# Minibinder variants against an InsJ-like helix-turn-helix protein

The target was the insertion element IS150 protein InsJ-like helix-turn-helix domain-containing protein from Clostridia.

Target sequence: MAFKHKFTYEEKVKIVSEYIDGTYGFREICKRYDINQGSLKDWKRLYETFGWSGLKTGSKTTRYSKETKEAAVRDYLSHEFTFPEILKKYQIRSGTQLKKWIKLCSSLVL

Starting binder sequence: SAEYKRLLRIIKIYYLYTMKVSPLVSKKDIKKLKYLNRMGEIAKKDGSMSLKKVRKLKRQMKKLFDKYMKKYLSKVFNQ

Every structure here was predicted, and every verdict on binding was computed from those structures rather than measured.

## The end of binder helix 3 and its neighbours

We begin with S to W at position 74 and F to K at position 77. In the starting binder, our first parent, S74 hydrogen-bonded to target K66, while F77 lay against target K69, E70, V73, W101 and L104. Scored against the target, this candidate lost predicted affinity. It could not be placed reliably, so contacts offered no explanation, though putting a charge in a largely nonpolar site may have been costly.

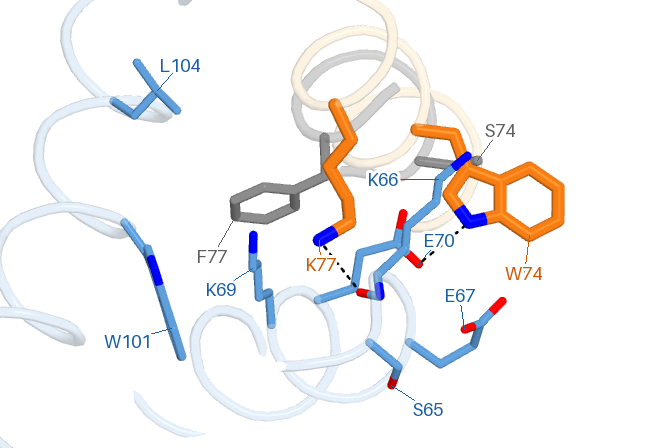
F to K at position 77 and S to W at position 74, with old side chains gray, new ones orange, and target residues, including K66, E70 and W101, blue. The close-ups each come from a single predicted structure, whose polar contacts are dashed; some don't hold up in repeat predictions, and the text doesn't count them.

Next came F to E at position 77 alone, replacing the same ring beside target V73, W101 and L104. Predicted binding was worse than the parent's. The modelled pose was uncertain, but the loss belonged to a single mutation. Presumably a carboxylate, which prefers water, was a poor substitute for a ring covering hydrophobic side chains.

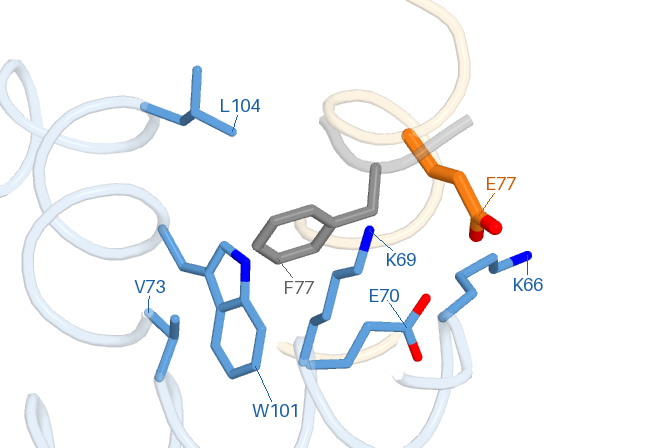
F to E at position 77, laid onto the parent's pose near target K69, E70, V73, W101 and L104.

The following candidate combined L to K at position 16, Y to E at position 17 and F to P at position 65. On helix 1, L16 had touched target L110, and Y17 target L77, H79, L108 and L110. On helix 3, F65 had rested on target R74, L77 and S78. Modelled in the complex, this seemed a weaker binder. No dependable pose emerged. Charges beside leucines and a proline within a helix were both plausible causes.

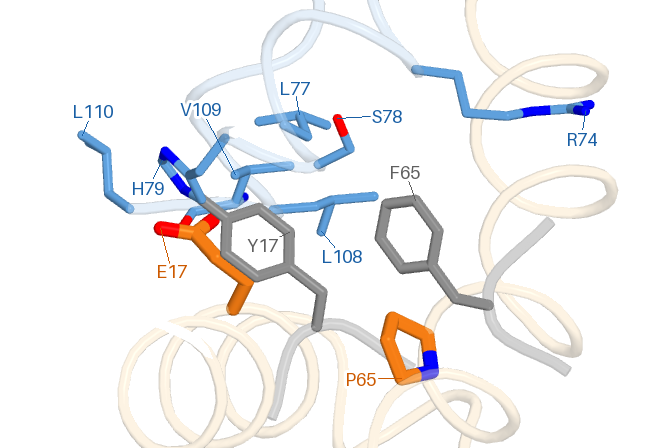
Y to E at position 17 and F to P at position 65, with target R74, L77, S78, H79, L108 and L110.

## Around target S78 and E80

Now consider Y to L at position 14, on helix 1, with S to R at position 74. Y14 had touched target S78 and hydrogen-bonded to target E80, and S74 had bonded to target K66. The result was a large gain in predicted affinity, and this candidate became the parent.

L14 still met target S78, while binder R74 only grazed target E70. Elsewhere, binder K62 gained a salt bridge to target E80, and binder M69 reached target L77. Perhaps removing the bulky tyrosine let the helices settle better, although neither mutation was tried alone.

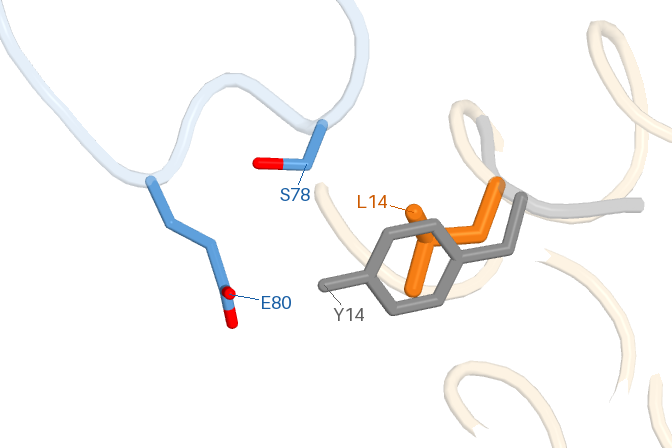
Y to L at position 14, beside target S78 and E80.

Then came L to Q at position 14, where leucine had leaned on target S78. Predicted binding was better than the parent's, and the mutation was carried forward. Q14 kept that packing and hydrogen-bonded to both target E80 and the backbone of target S78. Binder R6 also bonded to the backbone of target E80, though binder M69 left target L77. An amide probably suited this polar spot because it offered bonds that leucine could not.

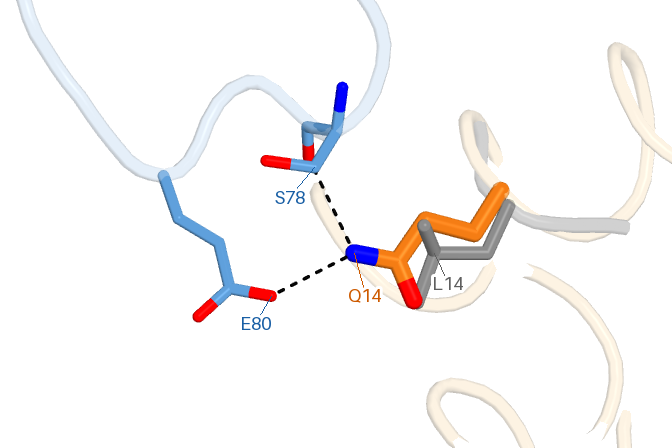
L to Q at position 14, beside target S78 and E80.

## Helix 3 against the target helices

The next candidate carried R to K at position 74 and F to D at position 77. Binder R74 had only brushed target E70, whereas F77 had covered the patch around target V73 and W101. In the model, this appeared to be a far weaker binder.

K74 stayed as peripheral as the arginine. D77 formed a salt bridge with target K66, but gave up the ring's contacts and sat near the negative target E70. Binder V76 also lost target L104. Given the earlier glutamate result, the aspartate was the likelier culprit.

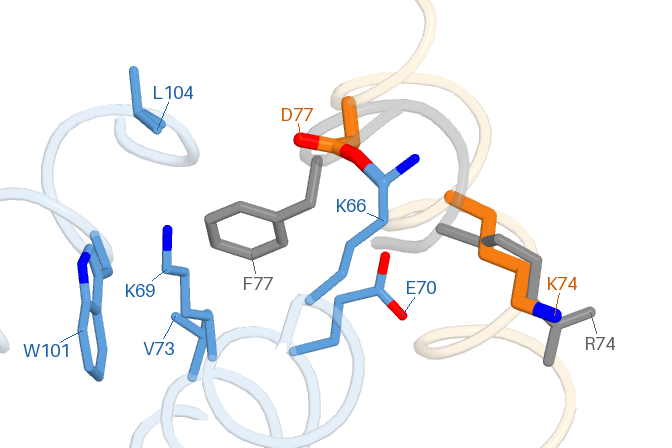
F to D at position 77 and R to K at position 74, with target K66, E70, V73, W101 and L104.

Further back along the helix came F to M at position 65, where the ring had spanned target R74, L77 and S78. The computation returned a loss in affinity. M65 kept target L77 and S78 but not R74. Binder M69 gained target L108, and binder K20 lost target L110. Hydrophobicity alone seemed insufficient, perhaps because a flexible chain covered this surface less well than a broad ring.

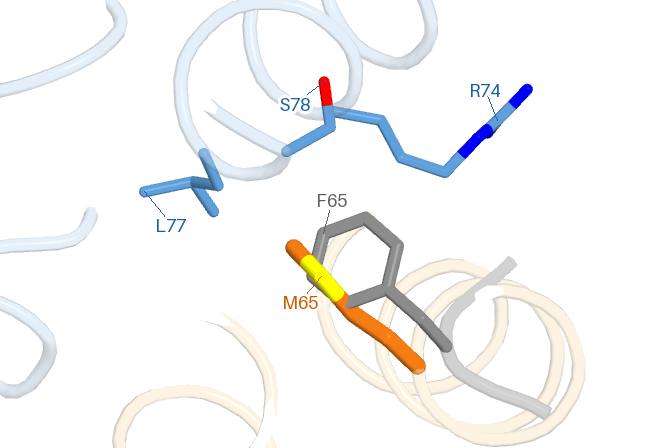
F to M at position 65, against target R74, L77 and S78.

Another candidate joined L to W at position 16, F to H at position 65 and F to W at position 77. The old residues had touched, respectively, target L110, the surface around target L77, and the patch around target W101. Predicted binding was far worse than the parent's.

W16 found no lasting contact, and H65 held only target S78. W77 kept the phenylalanine's partners, but binder Y17 lost target L77 and L110, and binder V76 lost target L104. Thinner packing probably outweighed the new contacts, including a salt bridge from binder R74 to target E70, but no single mutation could be blamed.

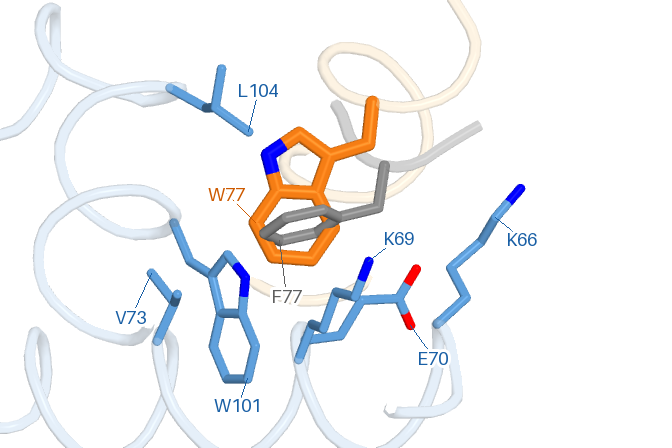
F to W at position 77, among target K69, E70, V73, W101 and L104.

## Helix 1 and the target loops

Here we had Q to E at position 14, K to R at position 20 and K to R at position 70. Q14 had bonded to target S78 and E80. K20 had touched target L108 and L110 and bonded to the backbone of target V109, while binder K70 had skimmed target R74. Modelled with the target, this seemed a much weaker binder.

E14 lost its hydrogen bonds and faced the like charge of target E80. Binder R70 pressed against the similarly positive target R74. R20 kept the lysine's contacts and added a bond to the backbone of target S107, so the other two mutations looked more suspect.

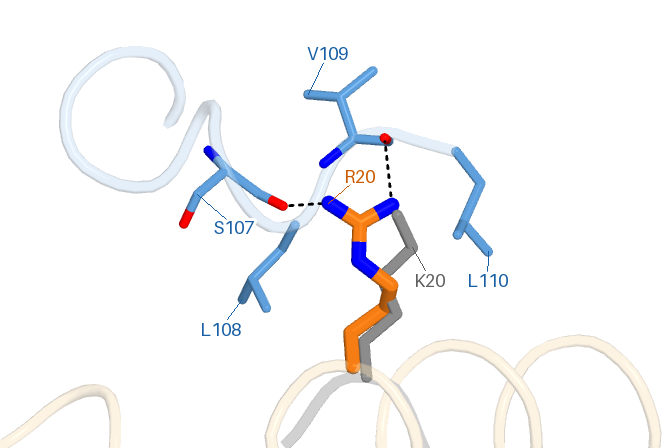
K to R at position 20, with target S107, L108, V109 and L110.

What about I to L at position 10, where isoleucine had rested on target E80? Predicted affinity was essentially unchanged, and the parent stayed. L10 touched both target H79 and E80, while binder R6 lost its bond to the target backbone. These small changes may have cancelled out.

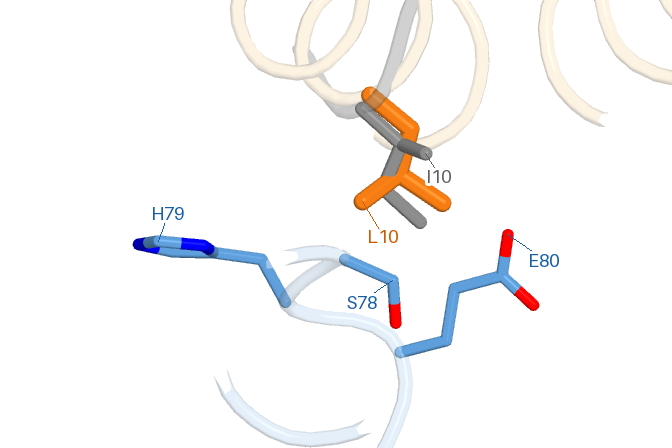
I to L at position 10, near target S78, H79 and E80.

Next were Y to V at position 17, Y to K at position 35 and Y to E at position 72. Y17 had contacted target L77, H79, L108 and L110. Y35, on helix 2, had no stable target partner, and Y72 had touched target L108 and bonded to target S107. Predicted binding was better than the parent's, and all three mutations were carried forward.

V17 touched only target L110, E72 kept target L108, and K35 stayed off the interface. However, binder I13 gained target L110, and binder L73 gained target L77 and C105. Smaller side chains may have let their neighbours pack closer, though the credit could not be divided.

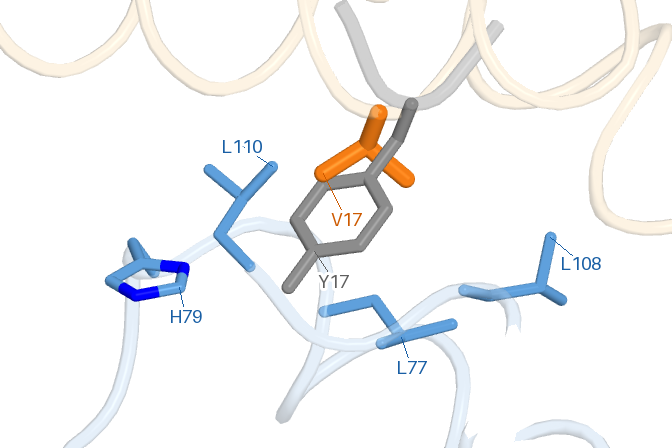
Y to V at position 17, with target L77, H79, L108 and L110.

## Around target R74

We turn to A to S at position 2, S to P at position 26 and M to I at position 69. Neither A2, on helix 1, nor S26, in a loop, had held a target contact, while M69 had lain against target R74. As modelled, this seemed no different as a binder, and it was not kept. S2 and P26 remained off the interface, and I69 only grazed target R74 and L77. Apparently, lighter nonpolar contact was tolerable there.

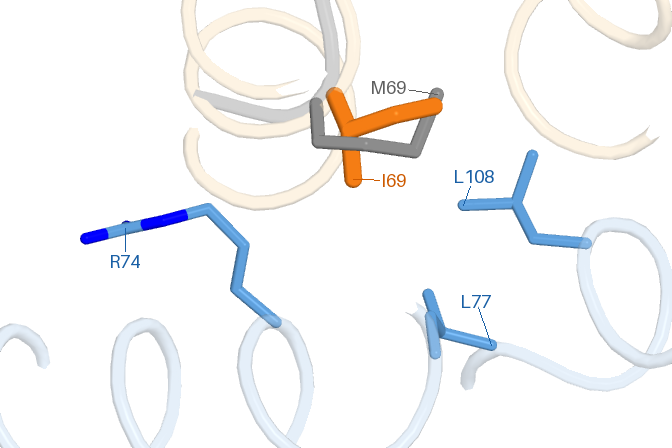
M to I at position 69, near target R74, L77 and L108.

Then came L to N at position 73 with V to S at position 76. L73 had nestled among target E70, V73, R74, L77 and C105, and V76 against target L104 and C105. Scoring showed a large loss in predicted affinity. N73 retained only target E70, bonding to its backbone, and S76 hardly reached the valine's partners. The new hydrogen bonding probably could not repay the hydrophobic packing that the pair gave up.

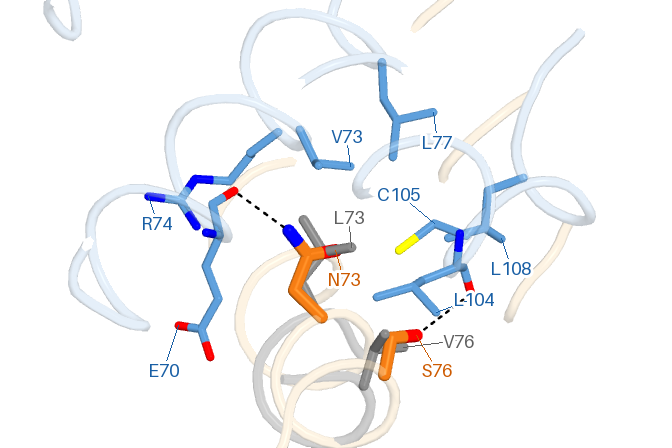
L to N at position 73 and V to S at position 76, with target E70, V73, R74, L77, L104 and C105.

Another candidate made the mutation F to Y at position 65, on the ring facing target R74, L77 and S78. Predicted binding was on par with that of the parent, which was retained. Y65 preserved the packing and added hydrogen bonds to the backbone of target R74 and S78, while binder L73 lost target L77. The new bonds may simply have replaced ones made with water.

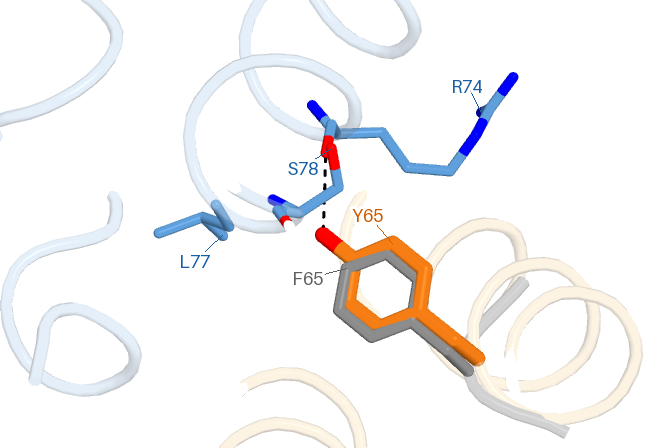
F to Y at position 65, against target R74, L77 and S78.

Now take K to G at position 70, where the lysine had lain against target R74, one positive charge near another. In the modelled complex, this appeared to bind about equally well, and the parent stood. G70 scarcely met target R74. Any relief from repulsion may have been offset by lost packing and glycine's poor helix propensity.

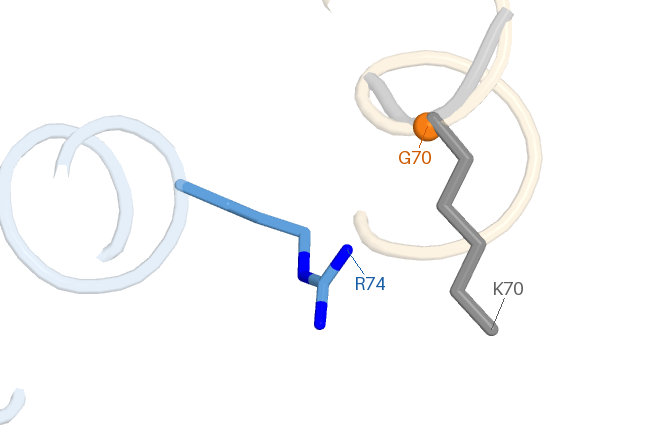
K to G at position 70, beside target R74.

Then there was M to D at position 69, replacing the methionine that rested on target R74. Scored against the target, this candidate showed a large loss in predicted affinity. No reliable pose was available to explain it. An acid near an arginine might look attractive, but since isoleucine had been tolerated, this position probably needed nonpolar bulk.

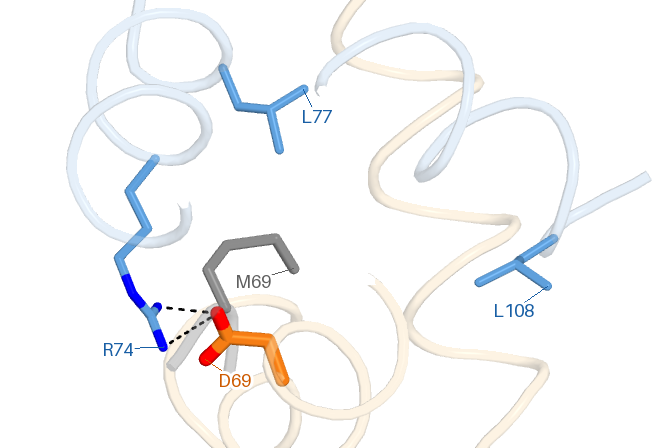
M to D at position 69, near target R74, L77 and L108.

## The interface as a whole

The best candidate overall had this sequence: SAEYKRLLRIIKIQYLVTMKVSPLVSKKDIKKLKKLNRMGEIAKKDGSMSLKKVRKLKRQMKKLFDKYMKKELRKVFNQ

Its predicted binding was far better than that of the starting design. It carried Y to Q at position 14, Y to V at position 17, Y to K at position 35, Y to E at position 72 and S to R at position 74.

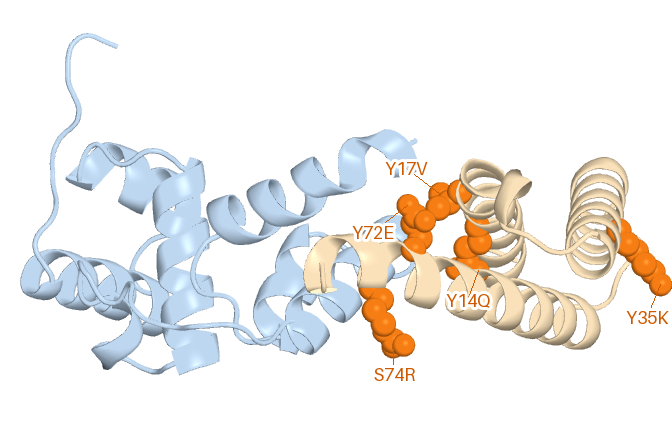
The whole final complex, with the target pale blue, the binder pale orange, and side chains that differ from the start as orange spheres.

So what did this target want? The predictions favored a hydrophobic face on binder helix 3: F or Y at position 65, M or I at 69, and L73, V76 and F77 over the surface formed by target V73, L77, W101, L104 and C105. Around target S78 and E80, they favored a neutral hydrogen-bonding residue, Q, at binder position 14, with binder K58 and K62 supplying salt bridges. Aliphatic residues at binder positions 10, 13, 16 and 17 lined the target loops, while position 70 tolerated losing its side chain.

The predictions argued against acids at binder positions 69 and 77, and against giving up the ring at 65. Less directly, because these mutations came in groups, they also disfavored an acid at 14 and small polar residues at 73 and 76. Extra hydrogen bonds or salt bridges did not rescue candidates that had surrendered the hydrophobic packing of helix 3.